Biochemist: The target is a DUF4085 family protein from Anoxybacillus.

Target sequence: MVKYYTFELWGDQSPEAEKQWLRNDKAYYERVKFLKKRISDEAYKILVEKGFHDYTLNEFKVIQEGYDFRKWKIKVEMVVTNEIETWKIKVENVKKIFINHNGTSDDTGFDDWGYEELLDVDESTLSFEILFASGSTILLHFPNNNIFVKQIK

Starting minibinder: SLQRLVREKYFYLLLQLQRVEIDDDLSEEEKEARKQEAFGRFLDSLIYKVGDPRVYRAIDAFLEKHGYASPQDVPVADNQRFGREVSAAVQ

Predicted structure:
């Protein structure tokens, strides 16, 4: 569950809600700095400093790959675009995948990528959670240094 | 509504500016560069994400009123006034 960027606050443009959102944003940004060494410099620059606000999620793939007899790893790949840039996000050794999506009759799907949260689960495990404009969320758990980004357009 | 959408893009700019301002690890030069990048993303969101002629007219009106040749000429010191006036003009 998202901790700083909530769907309820995002849709509320009252001055009180906007002030709370600014406080939450500040609190997230101060907290996430402590995770900087648990991912690559490039991943931190793109996932924390830049973000993907207003991008569209074009692909979400779950890939199960064998690496030894009867042993499997789960990888997640996402492709996101805003018609100017396209990025691939790859997450390896995925420990948890949770998608909360309540479809609507208007066919908007997830709608736009809004906000993302990179948090710690424990000393060896991170979480990455996306809040979409539909109110849908995607949550991934993975070990340190197992999330990668690459610009592909 | 168009106004709510434009206001949302402006609010996201404000978040990015706050993130830069509170970052004690950045020099003043680095803060200036990051604020320019944030404003560029805001302009891109208005031009390509919103993409409405009323927004383009509001931008043009701001540029004419304040003597700028293009949106890229708006200095960091004026980027919040740009956001406020453009957002208000689409009401």
């Amino acid at each position: 569950m998202v901790k700083y960027y909530t769907f309820e606050l995002w849709g509320d443009q009252s001055p009180e809600a906007e002030k709370q959102w600014l406080r939450n944003d500040k609190a997230y940004y101060e907290r996430v700095k402590f995770l900087k060494k648990r991912i690559s410099d490039e991943a931190y620059k793109i996932l924390v400093e830049k973000g993907f606000h207003d991008y569209t999620l074009n692909e979400f793939k779950v890939i199960q790959e064998g690496y030894d007899f009867r042993k499997w790893k789960i990888k997640v790949e996402m492709v996101v675009t805003n018609e100017i840039e396209t990025w691939k996000i790859k997450v390896e050794n995925v420990k948890k995948i949770f998608i909360n999506h309540n479809g609507t009759s208007d066919d908007t799907g997830f709608d736009d990528w809004g906000y993302e949260e990179l948090l710690d689960v424990d000393e060896s495990t991170l979480s990455f959670e996306i809040l979409f404009a539909s109110g849908s969320t995607i949550l991934l758990h993975f070990p340190n240094n197992n999330i990668f980004v690459k610009q592909i357009k | 509504s168009l106004q709510r959408l434009v206001r949302e893009k402006y609010f996201y700019l404000l978040l990015q500016l706050q993130r830069v301002e509170i970052d004690d690890d950045l020099s003043e030069e680095e803060k200036e560069a990051r604020k320019q990048e944030a404003f560029g993303r805001f302009l891109d969101s208005l031009i390509y994400k919103v993409g409405d002629p009323r927004v383009y007219r509001a931008i043009d009106a701001f540029l004419e009123k304040h003597g700028y040749a293009s949106p890229q000429d708006v200095p960091v010191a004026d980027n919040q006034r740009f956001g406020r006036e453009v957002s208000a003009a689409v009401q």

Structural biologist: All the structures and outcomes here come from a model, and though plausible, they are untested by experiment.

Biochemist: What does D73E do to the binder?

Structural biologist: It is computed to be neutral, so the parent sequence stays. Neither acidic side chain makes lasting target contact from this loop.

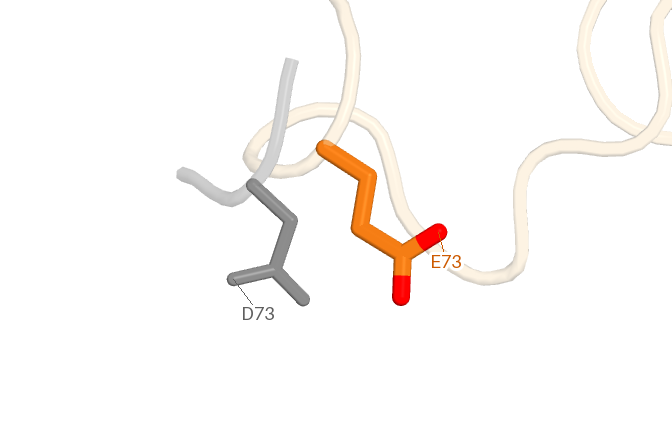
D73E, with no target residue near enough to draw; close-ups show old side chains in gray, new ones in orange and target residues in blue. Throughout, dashed lines are the polar contacts of just the one model drawn; the discussion ignores those that don't recur across predictions.

Biochemist: And Y12K/L15R, in the first helix?

Structural biologist: The pair is computed to be strongly favorable and becomes the parent sequence. Leu15 lay against the target's Trp21, Leu22, Asp25 and Tyr115; Arg15 instead forms a salt bridge with Asp25 and a hydrogen bond to Tyr5, plausibly suiting this polar patch better. Lys12 keeps the tyrosine's contacts with target His53 and Tyr115 and adds a backbone hydrogen bond to the latter. The binder also shifts, so the credit is hard to assign.

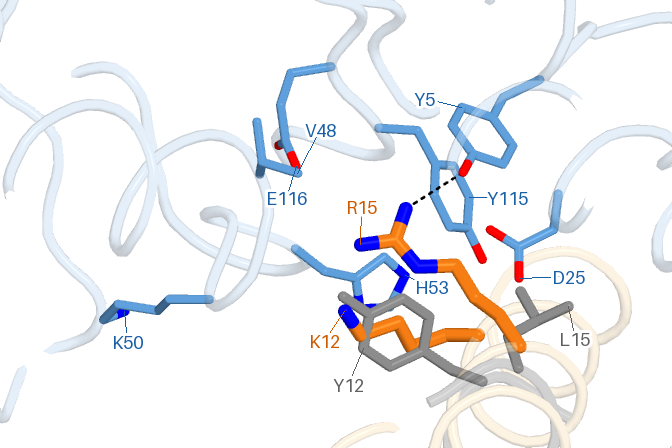
Y12K/L15R, with target Tyr5, Asp25, His53 and Tyr115.

Biochemist: What about K12G/L14M?

Structural biologist: The computed effect is negligible, and neither mutation is kept. Gly12 gives up side-chain contact with target His53 and Tyr115 but retains the backbone hydrogen bond. Met14 touches target Glu18, as leucine did, and also reaches Leu22. Either both changes matter little or they offset each other.

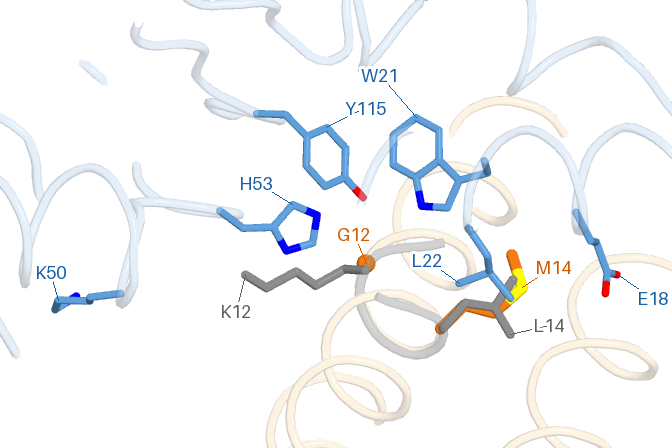
K12G/L14M, with target Glu18, Leu22, His53 and Tyr115.

Biochemist: How does L5V/K49Q fare?

Structural biologist: It is computed to be very unfavorable, with no reliable placement of the binder. In the parent sequence, Leu5 only grazes target Ala133, while Lys49, in the second helix, hydrogen-bonds to the backbone of target Asp54 and pairs with Asp112. Removing a positive charge beside these acids may hurt, though valine, a poorer helix former, could contribute.

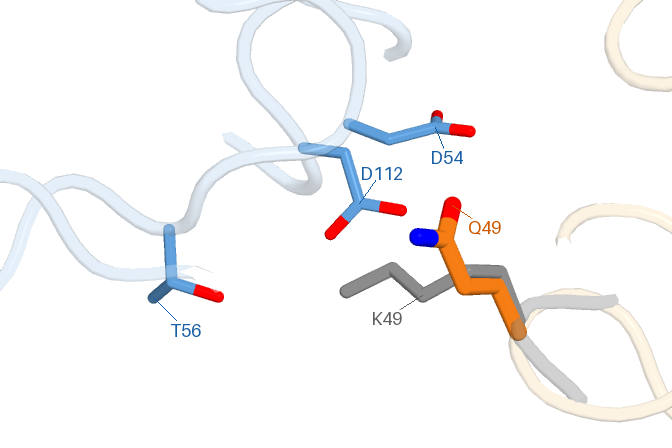
K49Q laid onto the parent's pose, with target Asp54, Thr56 and Asp112.

Biochemist: And L5M/R84Y?

Structural biologist: This too is computed to be highly unfavorable, leaving the binding position uncertain. Tyrosine cannot replace the salt bridge from Arg84, in the fourth helix, to target Glu18. That may be the cause, but Leu5 changes as well and could matter despite its scant target contact.

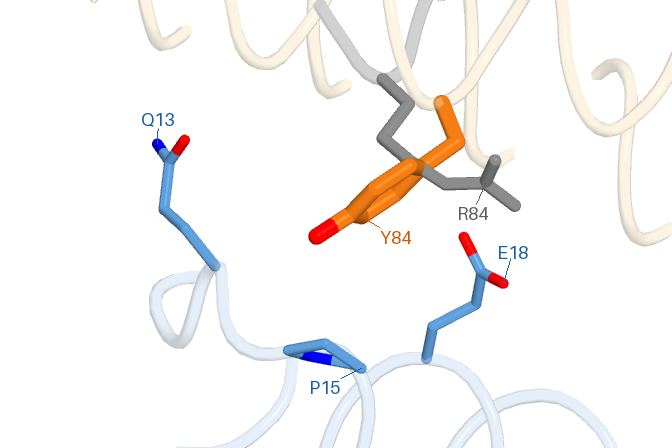
R84Y, with target Gln13, Pro15 and Glu18.

Biochemist: What happens with R15F/K49N?

Structural biologist: The computed result is strongly unfavorable, again without a trustworthy pose. The variant removes the binder's charged partners for target Asp25 and Asp112, and phenylalanine cannot reproduce arginine's hydrogen bond to target Tyr5. Either mutation might be responsible.

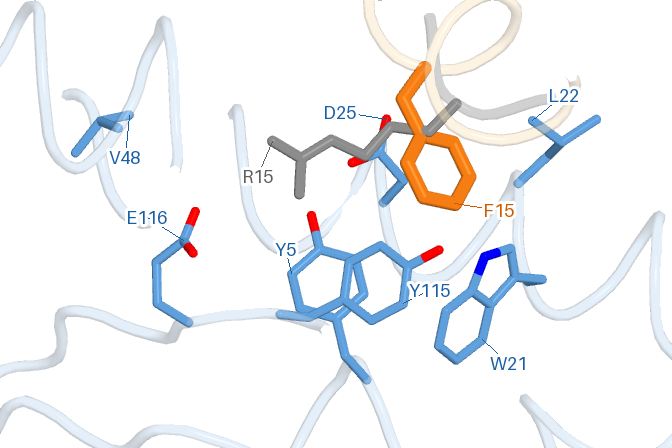
R15F, with target Tyr5, Trp21, Asp25 and Tyr115.

Biochemist: And R7Q/K49H?

Structural biologist: Together they are computed to be about neutral, and the parent sequence stands. Arg7 hydrogen-bonds to the target backbone at Asp12 and Ser14; Gln7 does so at Leu9, Trp10 and Asp12. His49 stays against target Asp54 and replaces the Asp112 salt bridge with a hydrogen bond. A polar link there may suffice without a full charge.

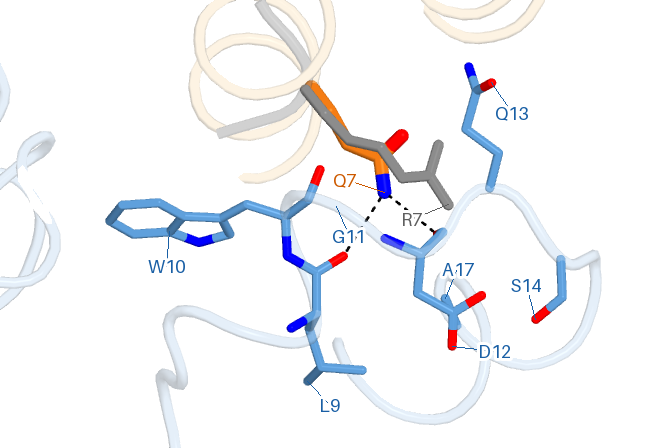
R7Q, with target Leu9, Trp10, Asp12 and Ser14.

Biochemist: What does E8M do?

Structural biologist: It is computed to be favorable and joins the parent sequence. Glu8 touched target Trp10 and hydrogen-bonded to His53, but held its negative charge near Asp54. Met8 nestles among target Trp10, His53, Gly114, Tyr115 and Ala133, keeping the backbone hydrogen bond to Tyr115. Fuller packing and relief of repulsion probably outweigh the lost bond to His53.

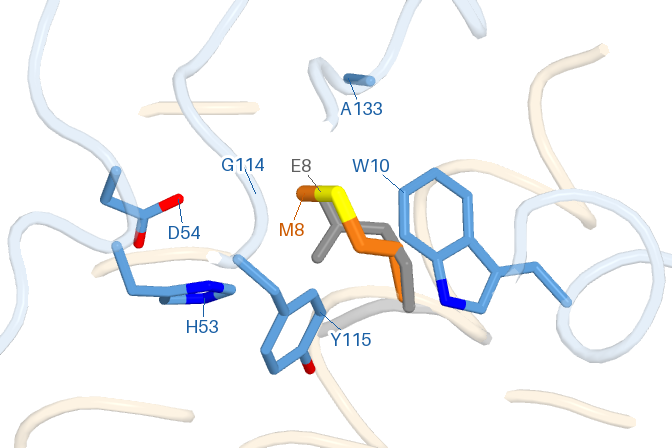
E8M, with target Trp10, His53, Asp54, Gly114, Tyr115 and Ala133.

Biochemist: How about K12Y/A89G?

Structural biologist: No real change is computed, so neither is adopted. Tyr12 meets target His53 and Tyr115 just as lysine does, and position 89, in the fourth helix, has no lasting target contact either way. Since tyrosine can return so easily, L15R probably supplied most of the gain from Y12K/L15R.

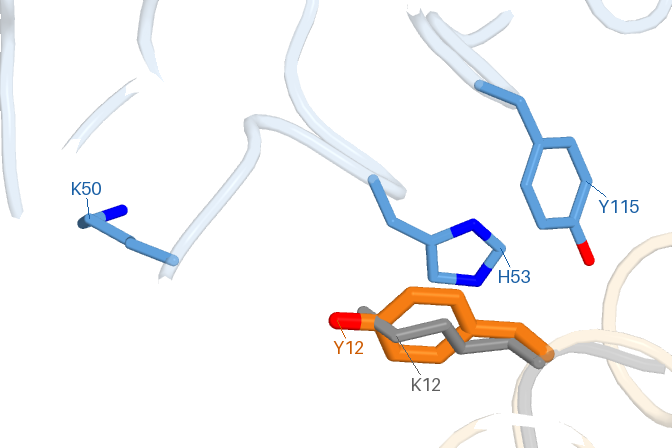
K12Y, with target Lys50, His53 and Tyr115.

Biochemist: And R19I?

Structural biologist: On its own, it is computed to be very unfavorable. Arg19 pairs with target Asp25, lies against Tyr29, and hydrogen-bonds to Tyr5 and the Val48 backbone. Ile19 sustains none of this, and the binder's neighboring Arg15 and Gln18 lose contacts too. Arginine's reach and charged tip seem to hold this end of the helix in place.

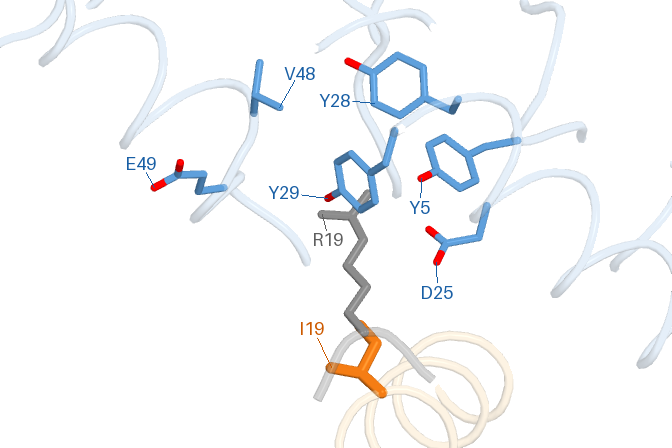
R19I, with target Tyr5, Asp25, Tyr29 and Val48.

Biochemist: What about K12R?

Structural biologist: That is computed to be essentially neutral and is not kept. Arg12 preserves lysine's contacts and adds a hydrogen bond to the backbone of target Lys50, without evident benefit. Every residue tried here can keep the backbone bond to target Tyr115, which may explain the tolerance.

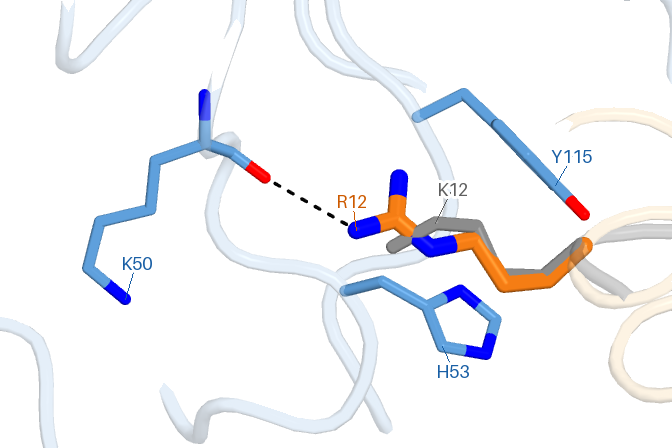
K12R, with target Lys50, His53 and Tyr115.

Biochemist: How does Q3E/F11L turn out?

Structural biologist: The pair is computed to be markedly unfavorable. Glu3 loses glutamine's hydrogen bond to target Gln13 and merely brushes it. Phe11 rests against target Leu9, Trp10 and Trp21, whereas Leu11 keeps the tryptophans but misses Leu9. The smaller side chain may underfill this hydrophobic site, though the two effects cannot be separated.

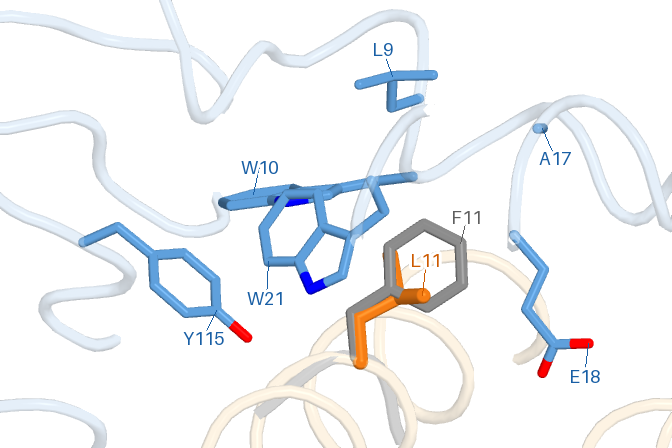
F11L, with target Leu9, Trp10 and Trp21.

Biochemist: And M8V/Q18Y?

Structural biologist: Its computed effect is large and unfavorable. Val8 keeps the backbone bond, but of methionine's packing partners it reaches only target Trp10, suggesting it is too short. Tyr18 still touches target Leu22 but lacks glutamine's hydrogen bond to that residue's backbone. Both losses could count.

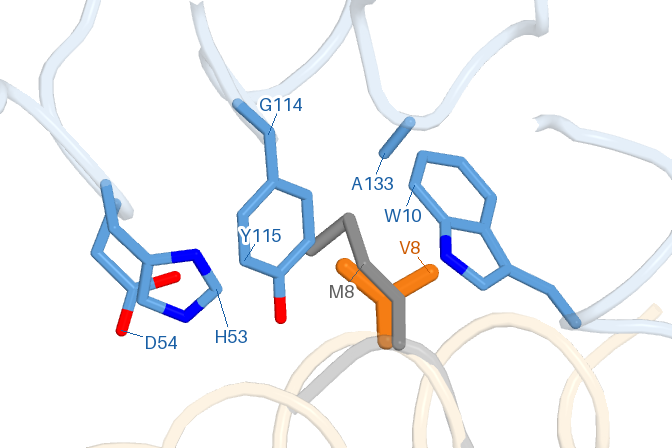
M8V, with target Trp10, His53, Gly114, Tyr115 and Ala133.

Biochemist: What about F11L/K49Q?

Structural biologist: This combination is computed to be strongly unfavorable. Leu11 again misses target Leu9, while Gln49 hardly reaches target Asp54 and loses the link to Asp112. Each mutation has also fared poorly with a different partner, which casts suspicion on both without isolating either.

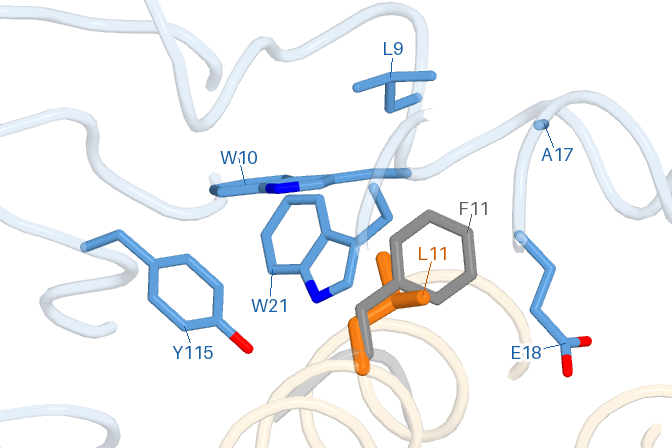
F11L, with target Leu9, Trp10, Trp21 and Tyr115.

Biochemist: And Q18L?

Structural biologist: It is computed to be unfavorable, though more moderately. Leu18 keeps glutamine's contact with target Leu22 but cannot hydrogen-bond to its backbone, and binder Arg19 loses its bond to target Val48. As tyrosine also lacks the Leu22 bond, glutamine's amide appears to offer something packing alone does not.

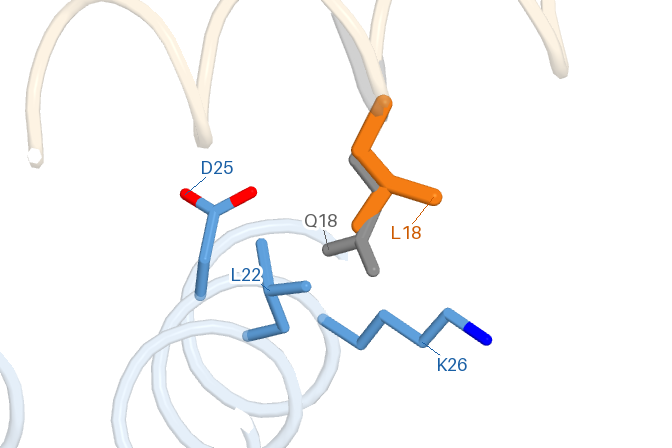
Q18L, with target Leu22, Asp25 and Lys26.

Biochemist: Which design comes out best overall?

Structural biologist: The one carrying E8M/Y12K/L15R, which is computed to be far more favorable than the start and has a confidently predicted interface.

Final sequence: SLQRLVRMKYFKLLRQLQRVEIDDDLSEEEKEARKQEAFGRFLDSLIYKVGDPRVYRAIDAFLEKHGYASPQDVPVADNQRFGREVSAAVQ

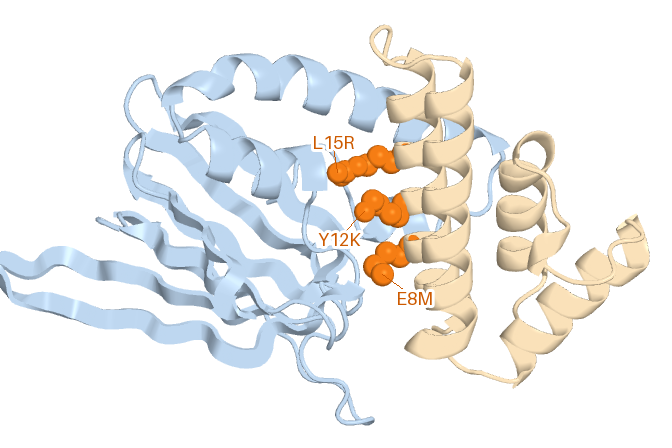
The final complex, with the target pale blue, the binder pale orange and side chains that differ from the start as orange spheres.

Biochemist: So what does this target want from a binder?

Structural biologist: The predictions favor a first helix that combines hydrophobic packing with well-placed polar groups. Position 8 suits a long, uncharged side chain such as methionine, reaching between target Trp10, His53 and Tyr115, and position 11 probably needs phenylalanine's bulk against Leu9, Trp10 and Trp21. Arginines at 15 and 19 engage target Asp25 and Tyr5, while Gln18 bonds to the backbone of target Leu22.

On less direct evidence, the predictions also favor lysine or histidine at 49, facing target Asp54 and Asp112, and retaining the binder's Gln3, Leu5 and Arg84. Position 12 is permissive, and changes at 7, 14, 73 and 89 appear tolerated. The things to avoid are a negative charge at 8, hydrophobic replacements at 15, 18 or 19, and probably smaller side chains at 8 or 11 and amides at 49.